# Side-chain swaps in a minibinder against a heme NO binding protein

The target was the heme NO binding protein from Bacillota.

Target sequence: MGDNTYLHKDFHVSMDIALAYIDRRYKKEGVTEYLNRFADSYHKDLINKISQEGLSPFKAYLENIFKAEECSDALSIIESKDTLHVKISKGFYVYTIIGYSQLVLEKVYGTIIQKAGYRFELLNFDNQTGAAEFKVYR

Starting binder sequence: DEKEDIEILIEIVIKVVEKVAEKDRGFSSDKKVTSLRNFLVSSLKSDDYDERMLAIDIIIILMDEAEQ

Predicted starting complex, target first:
Amino acid sequence: MGDNTYLHKDFHVSMDIALAYIDRRYKKEGVTEYLNRFADSYHKDLINKISQEGLSPFKAYLENIFKAEECSDALSIIESKDTLHVKISKGFYVYTIIGYSQLVLEKVYGTIIQKAGYRFELLNFDNQTGAAEFKVYR
Amino acid sequence: DEKEDIEILIEIVIKVVEKVAEKDRGFSSDKKVTSLRNFLVSSLKSDDYDERMLAIDIIIILMDEAEQ
């Protein structure tokens, strides 16, 4: 991995705070724009690695993020050739900005995956808990 | 001079985050203040231009909030 800013221990607390202030000033459109730019800027090496090696680097990316947030038990991944099926039993953003948890899945993870040459499909999202289910495939 | 410029930006981050924390009770916890400061400082030190600019965008938003 190149720059590991997204594995910084303070990342998700900081993002929740930043998104709240962006939303106050620029609403959900501003939040969406920021998340798209964040996906591109902080994940260039990851996107290239997925393109070259397949989905194992993305699986590791998710595992490392949930480990950094001490939420590994919330993450379940079933991997097969060119497919990941991901279940998240609760979101780590749910206590601050629940609607932004869905945007992070779609605008950050979805952008990473789509730029790496795969499809991202959100299957379920629970607005009360941040629990989610999505698939990555080719 | 590049190191001096980074130190100036870090000083701005410290002042802005502390001022917002004084005004916003939802942000006032020491953990949240420390977390945001550390994240912005780390992003400003990135060798990637886009990461630095995104950090600057957040700093500008916080400066505007601090001025209210």

All structures were computed, and the effect of each swap was inferred from a model's assessment of the interface rather than measured.

## The target's N-terminal loop and the Y21 patch

The first design made the binder swaps F27→L/D50→A/E51→R. F27 had rested on target I17, D50 had met S41 and formed a salt bridge with K44, and E51 had lain against S41 and Y42. The combination was predicted to be beneficial and became the running best. The pose shifted, with R51 lying along target T5 and Y6 and hydrogen-bonding to the T5 backbone, while L27 and A50 made only glancing contacts. Arginine's reach may have anchored the new pose, although no swap was tested alone.

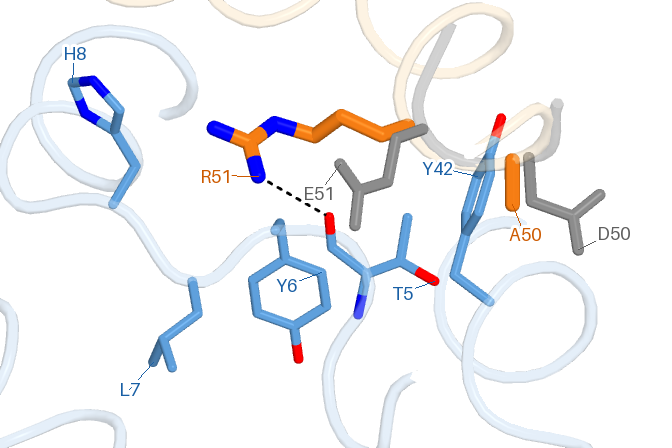
Binder swaps E51→R/D50→A near target T5, Y6 and Y42, with the old binder laid onto the new pose, old side chains gray, new ones orange and target residues blue. Throughout, dashed lines are the polar contacts of just the one model drawn; the text counts only contacts that most of the models share.

L62→Y/E65→L altered two binder residues that touched target Y21, with E65 also forming a salt bridge to R24. The predicted effect was strongly deleterious. Y62 hydrogen-bonded to the target backbone at S14 and A18, and L65 met Y21 and R25 but lost the bridge. The new bonds evidently did not compensate, perhaps because tyrosine fitted the site less well than leucine.

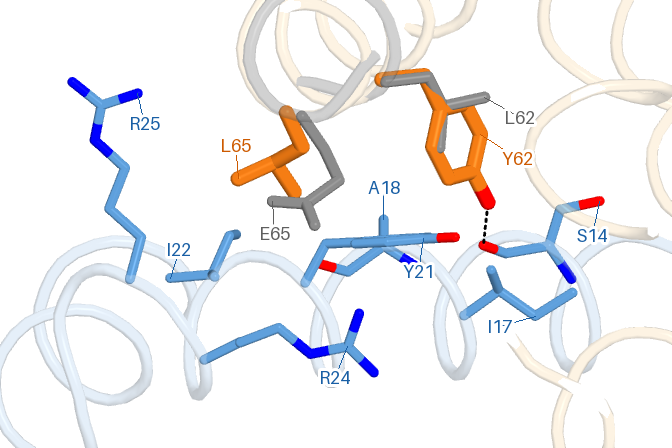
Binder swaps L62→Y/E65→L beside target S14, A18, Y21, R24 and R25.

## The periphery and the edge at target I17

E2→K/K15→E/R37→T changed binder residues with no persistent target contact. This design was predicted to be deleterious. The replacements also stayed off the target, while binder K32 and S35 lost touch with target V13 and a few contacts formed elsewhere. The contacts offered no clear explanation.

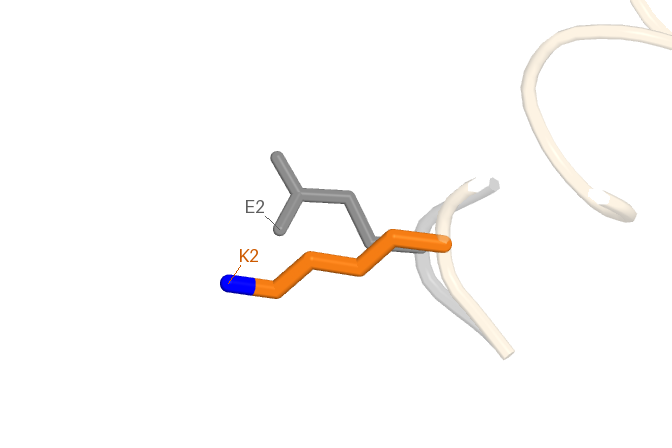
Binder swap E2→K, with the old binder laid onto the new pose and no target residue close enough to draw.

In S28→V/D48→S/Y49→D, only D48 among the original binder residues had reached the target, grazing T5. Predicted to be beneficial, all three swaps joined the running best. V28 settled against target I17, S48 still grazed T5, and D49 made no lasting contact. The added hydrophobic contact was a plausible cause, though it was not isolated.

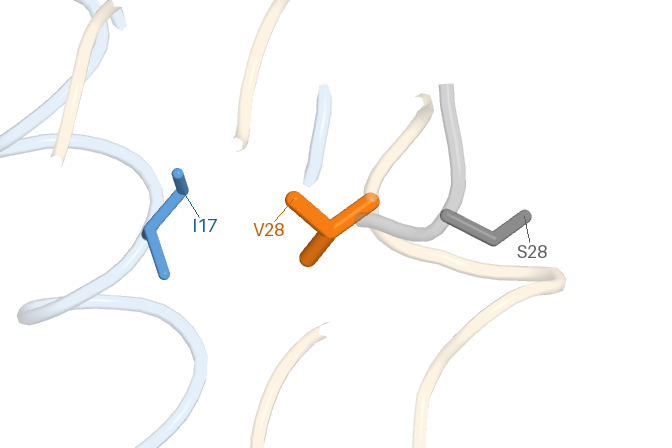
Binder swap S28→V beside target I17.

## The aromatic cluster and its surroundings

F39→V/L54→T reduced two binder side chains around target F11. F39 had also touched target H8, D10 and S14, and L54 had touched Y6, F38 and Y42. The pair was predicted to be strongly deleterious. V39 no longer reached S14, and T54 lost Y6 and F38, suggesting that the shorter residues left this largely aromatic surface poorly covered.

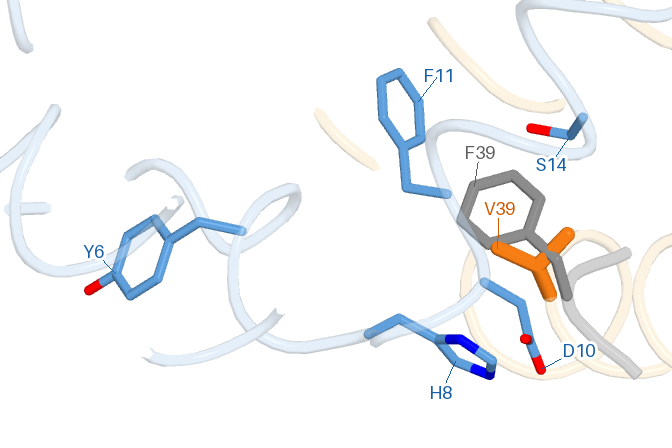
Binder swap F39→V among target H8, D10, F11 and S14.

Before S35→N/A50→I/L62→F, binder S35 had hydrogen-bonded to target D10, A50 had brushed T5 and Y42, and L62 had leaned on Y21. The prediction was deleterious. N35 kept the bond, I50 engaged T5 and Y42 more fully, and F62 added I17 and A18. These gains did not explain the outcome, although the extra bulk may have disturbed the fit, since binder L27 lost target I97.

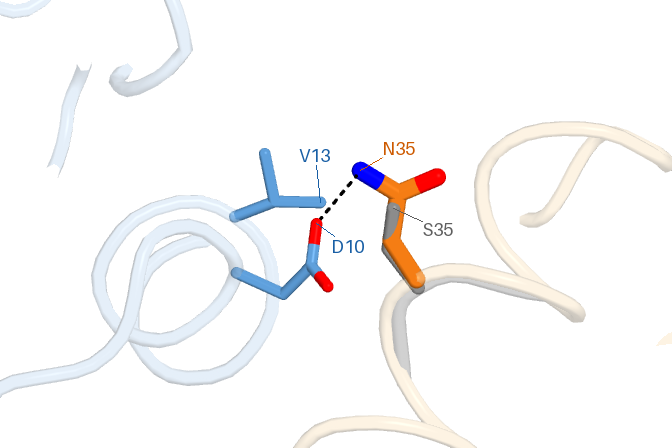
Binder swap S35→N beside target D10 and V13.

I6→T/R25→P involved the binder's first helix and the following loop, at positions without steady target contact. The swaps were predicted to be beneficial and were carried forward. Neither new residue engaged the target, so contacts did not account for the gain. Proline may have stiffened the loop bearing binder D24, L27 and V28.

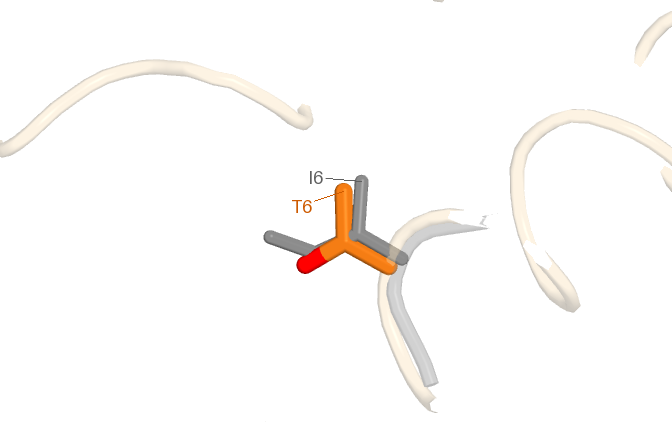
Binder swap I6→T, with no target residue near enough to draw.

R51→H/L62→V shortened the binder residue lying along target T5 and Y6 and the one resting on Y21. A deleterious effect was predicted. H51 still touched T5 but lost Y6 and the backbone hydrogen bond, whereas V62 retained Y21. Histidine probably lacked arginine's reach, though valine may have contributed.

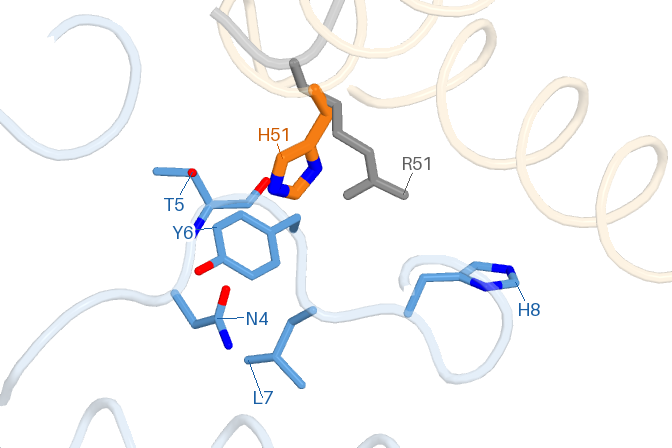
Binder swap R51→H beside target residues N4 to H8.

L54→F/I58→E/E65→R ran along the binder's third helix, where L54 had occupied the target's aromatic cluster, I58 had touched A18, and E65 had paired with R24. The design was predicted to be strongly deleterious. F54 gained target T5 and Y34 but lost Y6, and binder R51 lost its bond to T5. E58 placed a charge against nonpolar target A18, and R65 approached the like-charged R24. Any of these changes could have been costly.

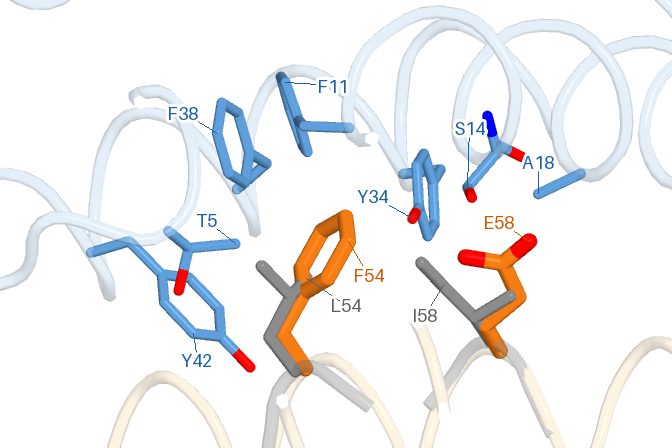
Binder swaps L54→F/I58→E among target F11, A18, Y34, F38 and Y42.

D24→N/F39→L/R51→K spanned the interface. Binder D24 had bonded to target Y21 and R24, F39 had covered the surface around F11, and R51 had held T5 and Y6. The modelled outcome was strongly deleterious. The binder could not be placed reliably, so no new contacts could be assigned. Even chemically mild swaps may have weakened separate anchors at once.

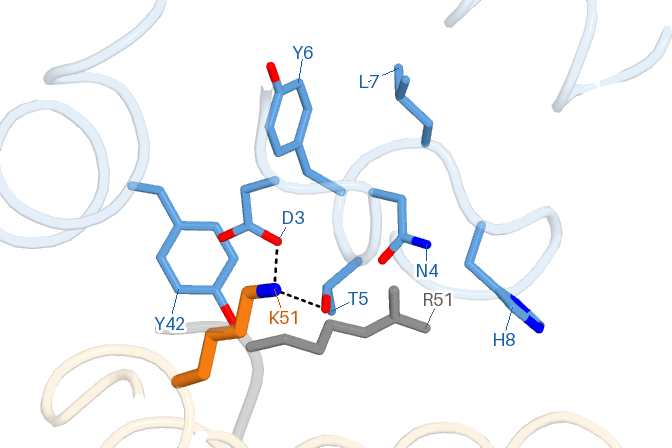
Binder swap R51→K, with target residues including T5, Y6 and Y42.

## The surface around target Y42

L54→A/D57→P/L62→F replaced the binder's leucine in the aromatic cluster, an aspartate hydrogen-bonded to target Y42, and the leucine on Y21. Together they were predicted to be strongly deleterious. A54 reached only target T5 and Y42, P57 merely skimmed Y42, and F62 spread over I17, A18 and Y21. Lost hydrophobic contact and a proline within a helix were both likely liabilities.

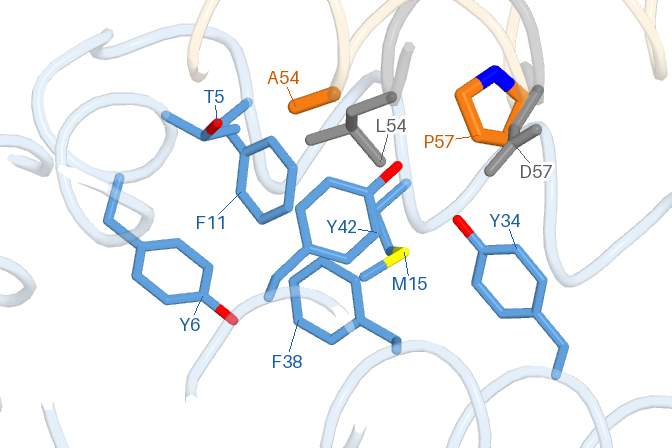
Binder swaps L54→A/D57→P near target Y6, F11, F38 and Y42.

For V20→I/F39→V/A50→L, the binder's prior contacts were a faint one from V20 to target Y21, those of F39 around F11, and A50 against Y42. The prediction was again strongly deleterious. I20 engaged Y21, V39 lost target H8, and L50 moved to S41, while binder L54 lost its backbone bond to Y42. Both designs containing V39 thus fared badly, consistent with a need for the larger ring.

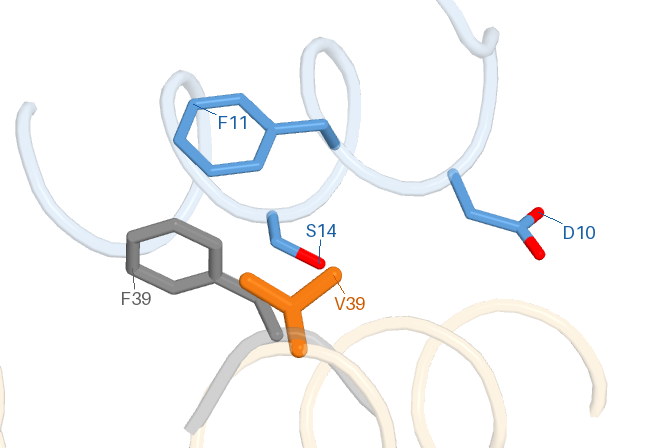
Binder swap F39→V near target D10, F11 and S14, with the old binder laid onto the new pose.

A50→H/R51→Y/D57→M exchanged two binder residues contacting target Y42 and the arginine bonded to T5. This set was predicted to be strongly deleterious. H50 and Y51 only brushed target S41 and T5, respectively, and M57 lay against Y34. Losing the hydrogen bonds from positions 51 and 57 probably loosened this end of the helix.

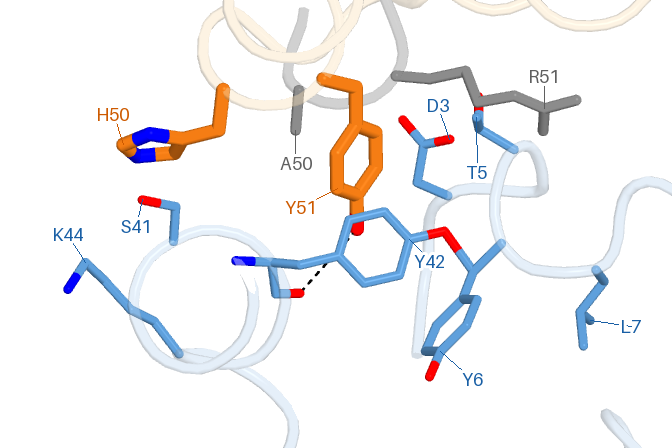
Binder swaps R51→Y/A50→H near target T5, Y6, S41 and Y42.

L54→Q/E65→Y changed the binder's contacts with the aromatic cluster and with target Y21 and R24. A strongly deleterious effect was predicted. Q54 hydrogen-bonded to target T5 but retained only F38 of the cluster, and Y65 exchanged the R24 salt bridge for a hydrogen bond. Binder R51 gave up its T5 bond and paired with target D3. A polar amide seemed ill suited to the cluster.

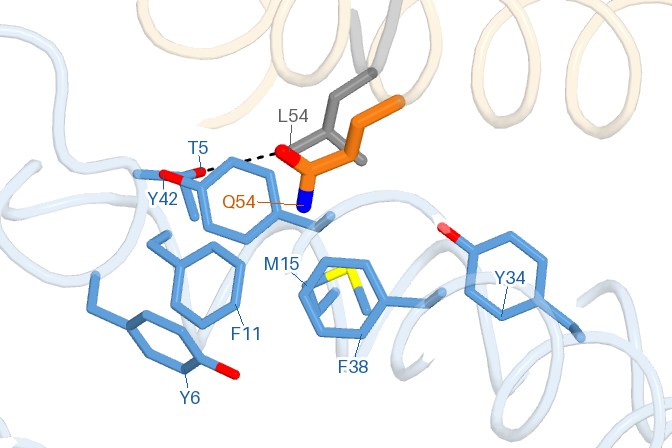
Binder swap L54→Q among target T5, Y6, F11, F38 and Y42.

L27→R/A50→K/L54→F altered binder residues resting, respectively, on target A20 and Y21, on Y42, and in the cluster. The combination was predicted to be strongly deleterious. R27 came near the like-charged target R24, K50 bonded to the S41 backbone, and F54 lost Y6. As in the earlier F54 design, binder R51 lost its T5 bond and I61 lost target A18, suggesting that the ring unseated the helix.

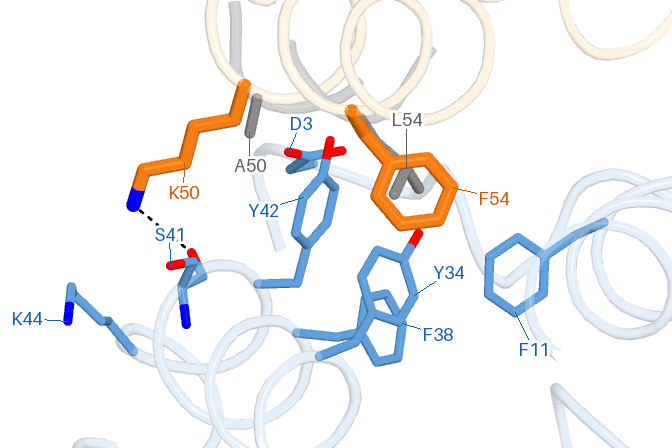
Binder swaps L54→F/A50→K near target F11, F38, S41 and Y42.

## The polar rim

S35→K/S42→D/E65→A changed binder S35, hydrogen-bonded to target D10; S42, just within reach of H8; and E65, paired with R24. The design was predicted to be about neutral, and the running best was retained. K35 formed a salt bridge with D10, D42 hydrogen-bonded to H8, and A65 kept target Y21 but lost R24. The gains may have offset the losses, or these polar contacts may have mattered little.

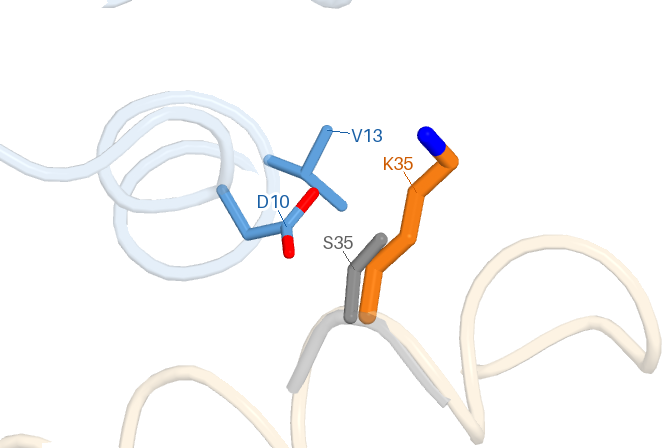
Binder swap S35→K beside target D10 and V13.

## The interface as a whole

The best design combined F27→L/D50→A/E51→R, S28→V/D48→S/Y49→D and I6→T/R25→P. Relative to the start, these swaps were together predicted to be strongly beneficial, and the interface was modelled with confidence.

Final binder sequence: DEKEDTEILIEIVIKVVEKVAEKDPGLVSDKKVTSLRNFLVSSLKSDSDARRMLAIDIIIILMDEAEQ

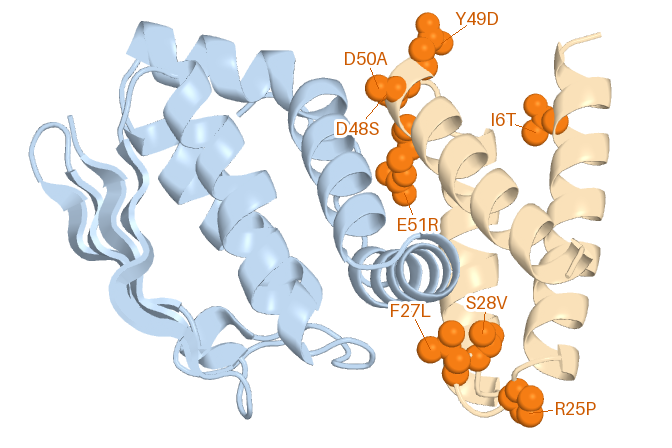
The final complex, with the target pale blue, the binder pale orange and side chains that differ from the start as orange spheres.

Because swaps always came in groups, preferences at single positions remained inferences. The predictions favored a closely fitted hydrophobic center, with binder L54 among target Y6, F11, F38 and Y42, and binder F39 against H8, D10, F11 and S14. Beside it they favored arginine at binder position 51 to reach the target's T5 backbone, and a small alanine at 50 and a hydrogen-bonding aspartate at 57 against target Y42. Aliphatic residues at binder positions 27, 28, 36, 58, 61 and 62 covered the target helix from I17 to I22. At the rim, binder D24 and E65 paired with target R24 and binder S35 with D10, although positions 35 and 65 tolerated change in one combination.

The predictions disfavored designs with smaller, polar or aromatic residues at binder position 54, smaller ones at 39, bulkier ones at 50, or replacements for R51 or L62. They also argued against proline in the binder's third helix, a charge against target A18, and positive charge near target R24.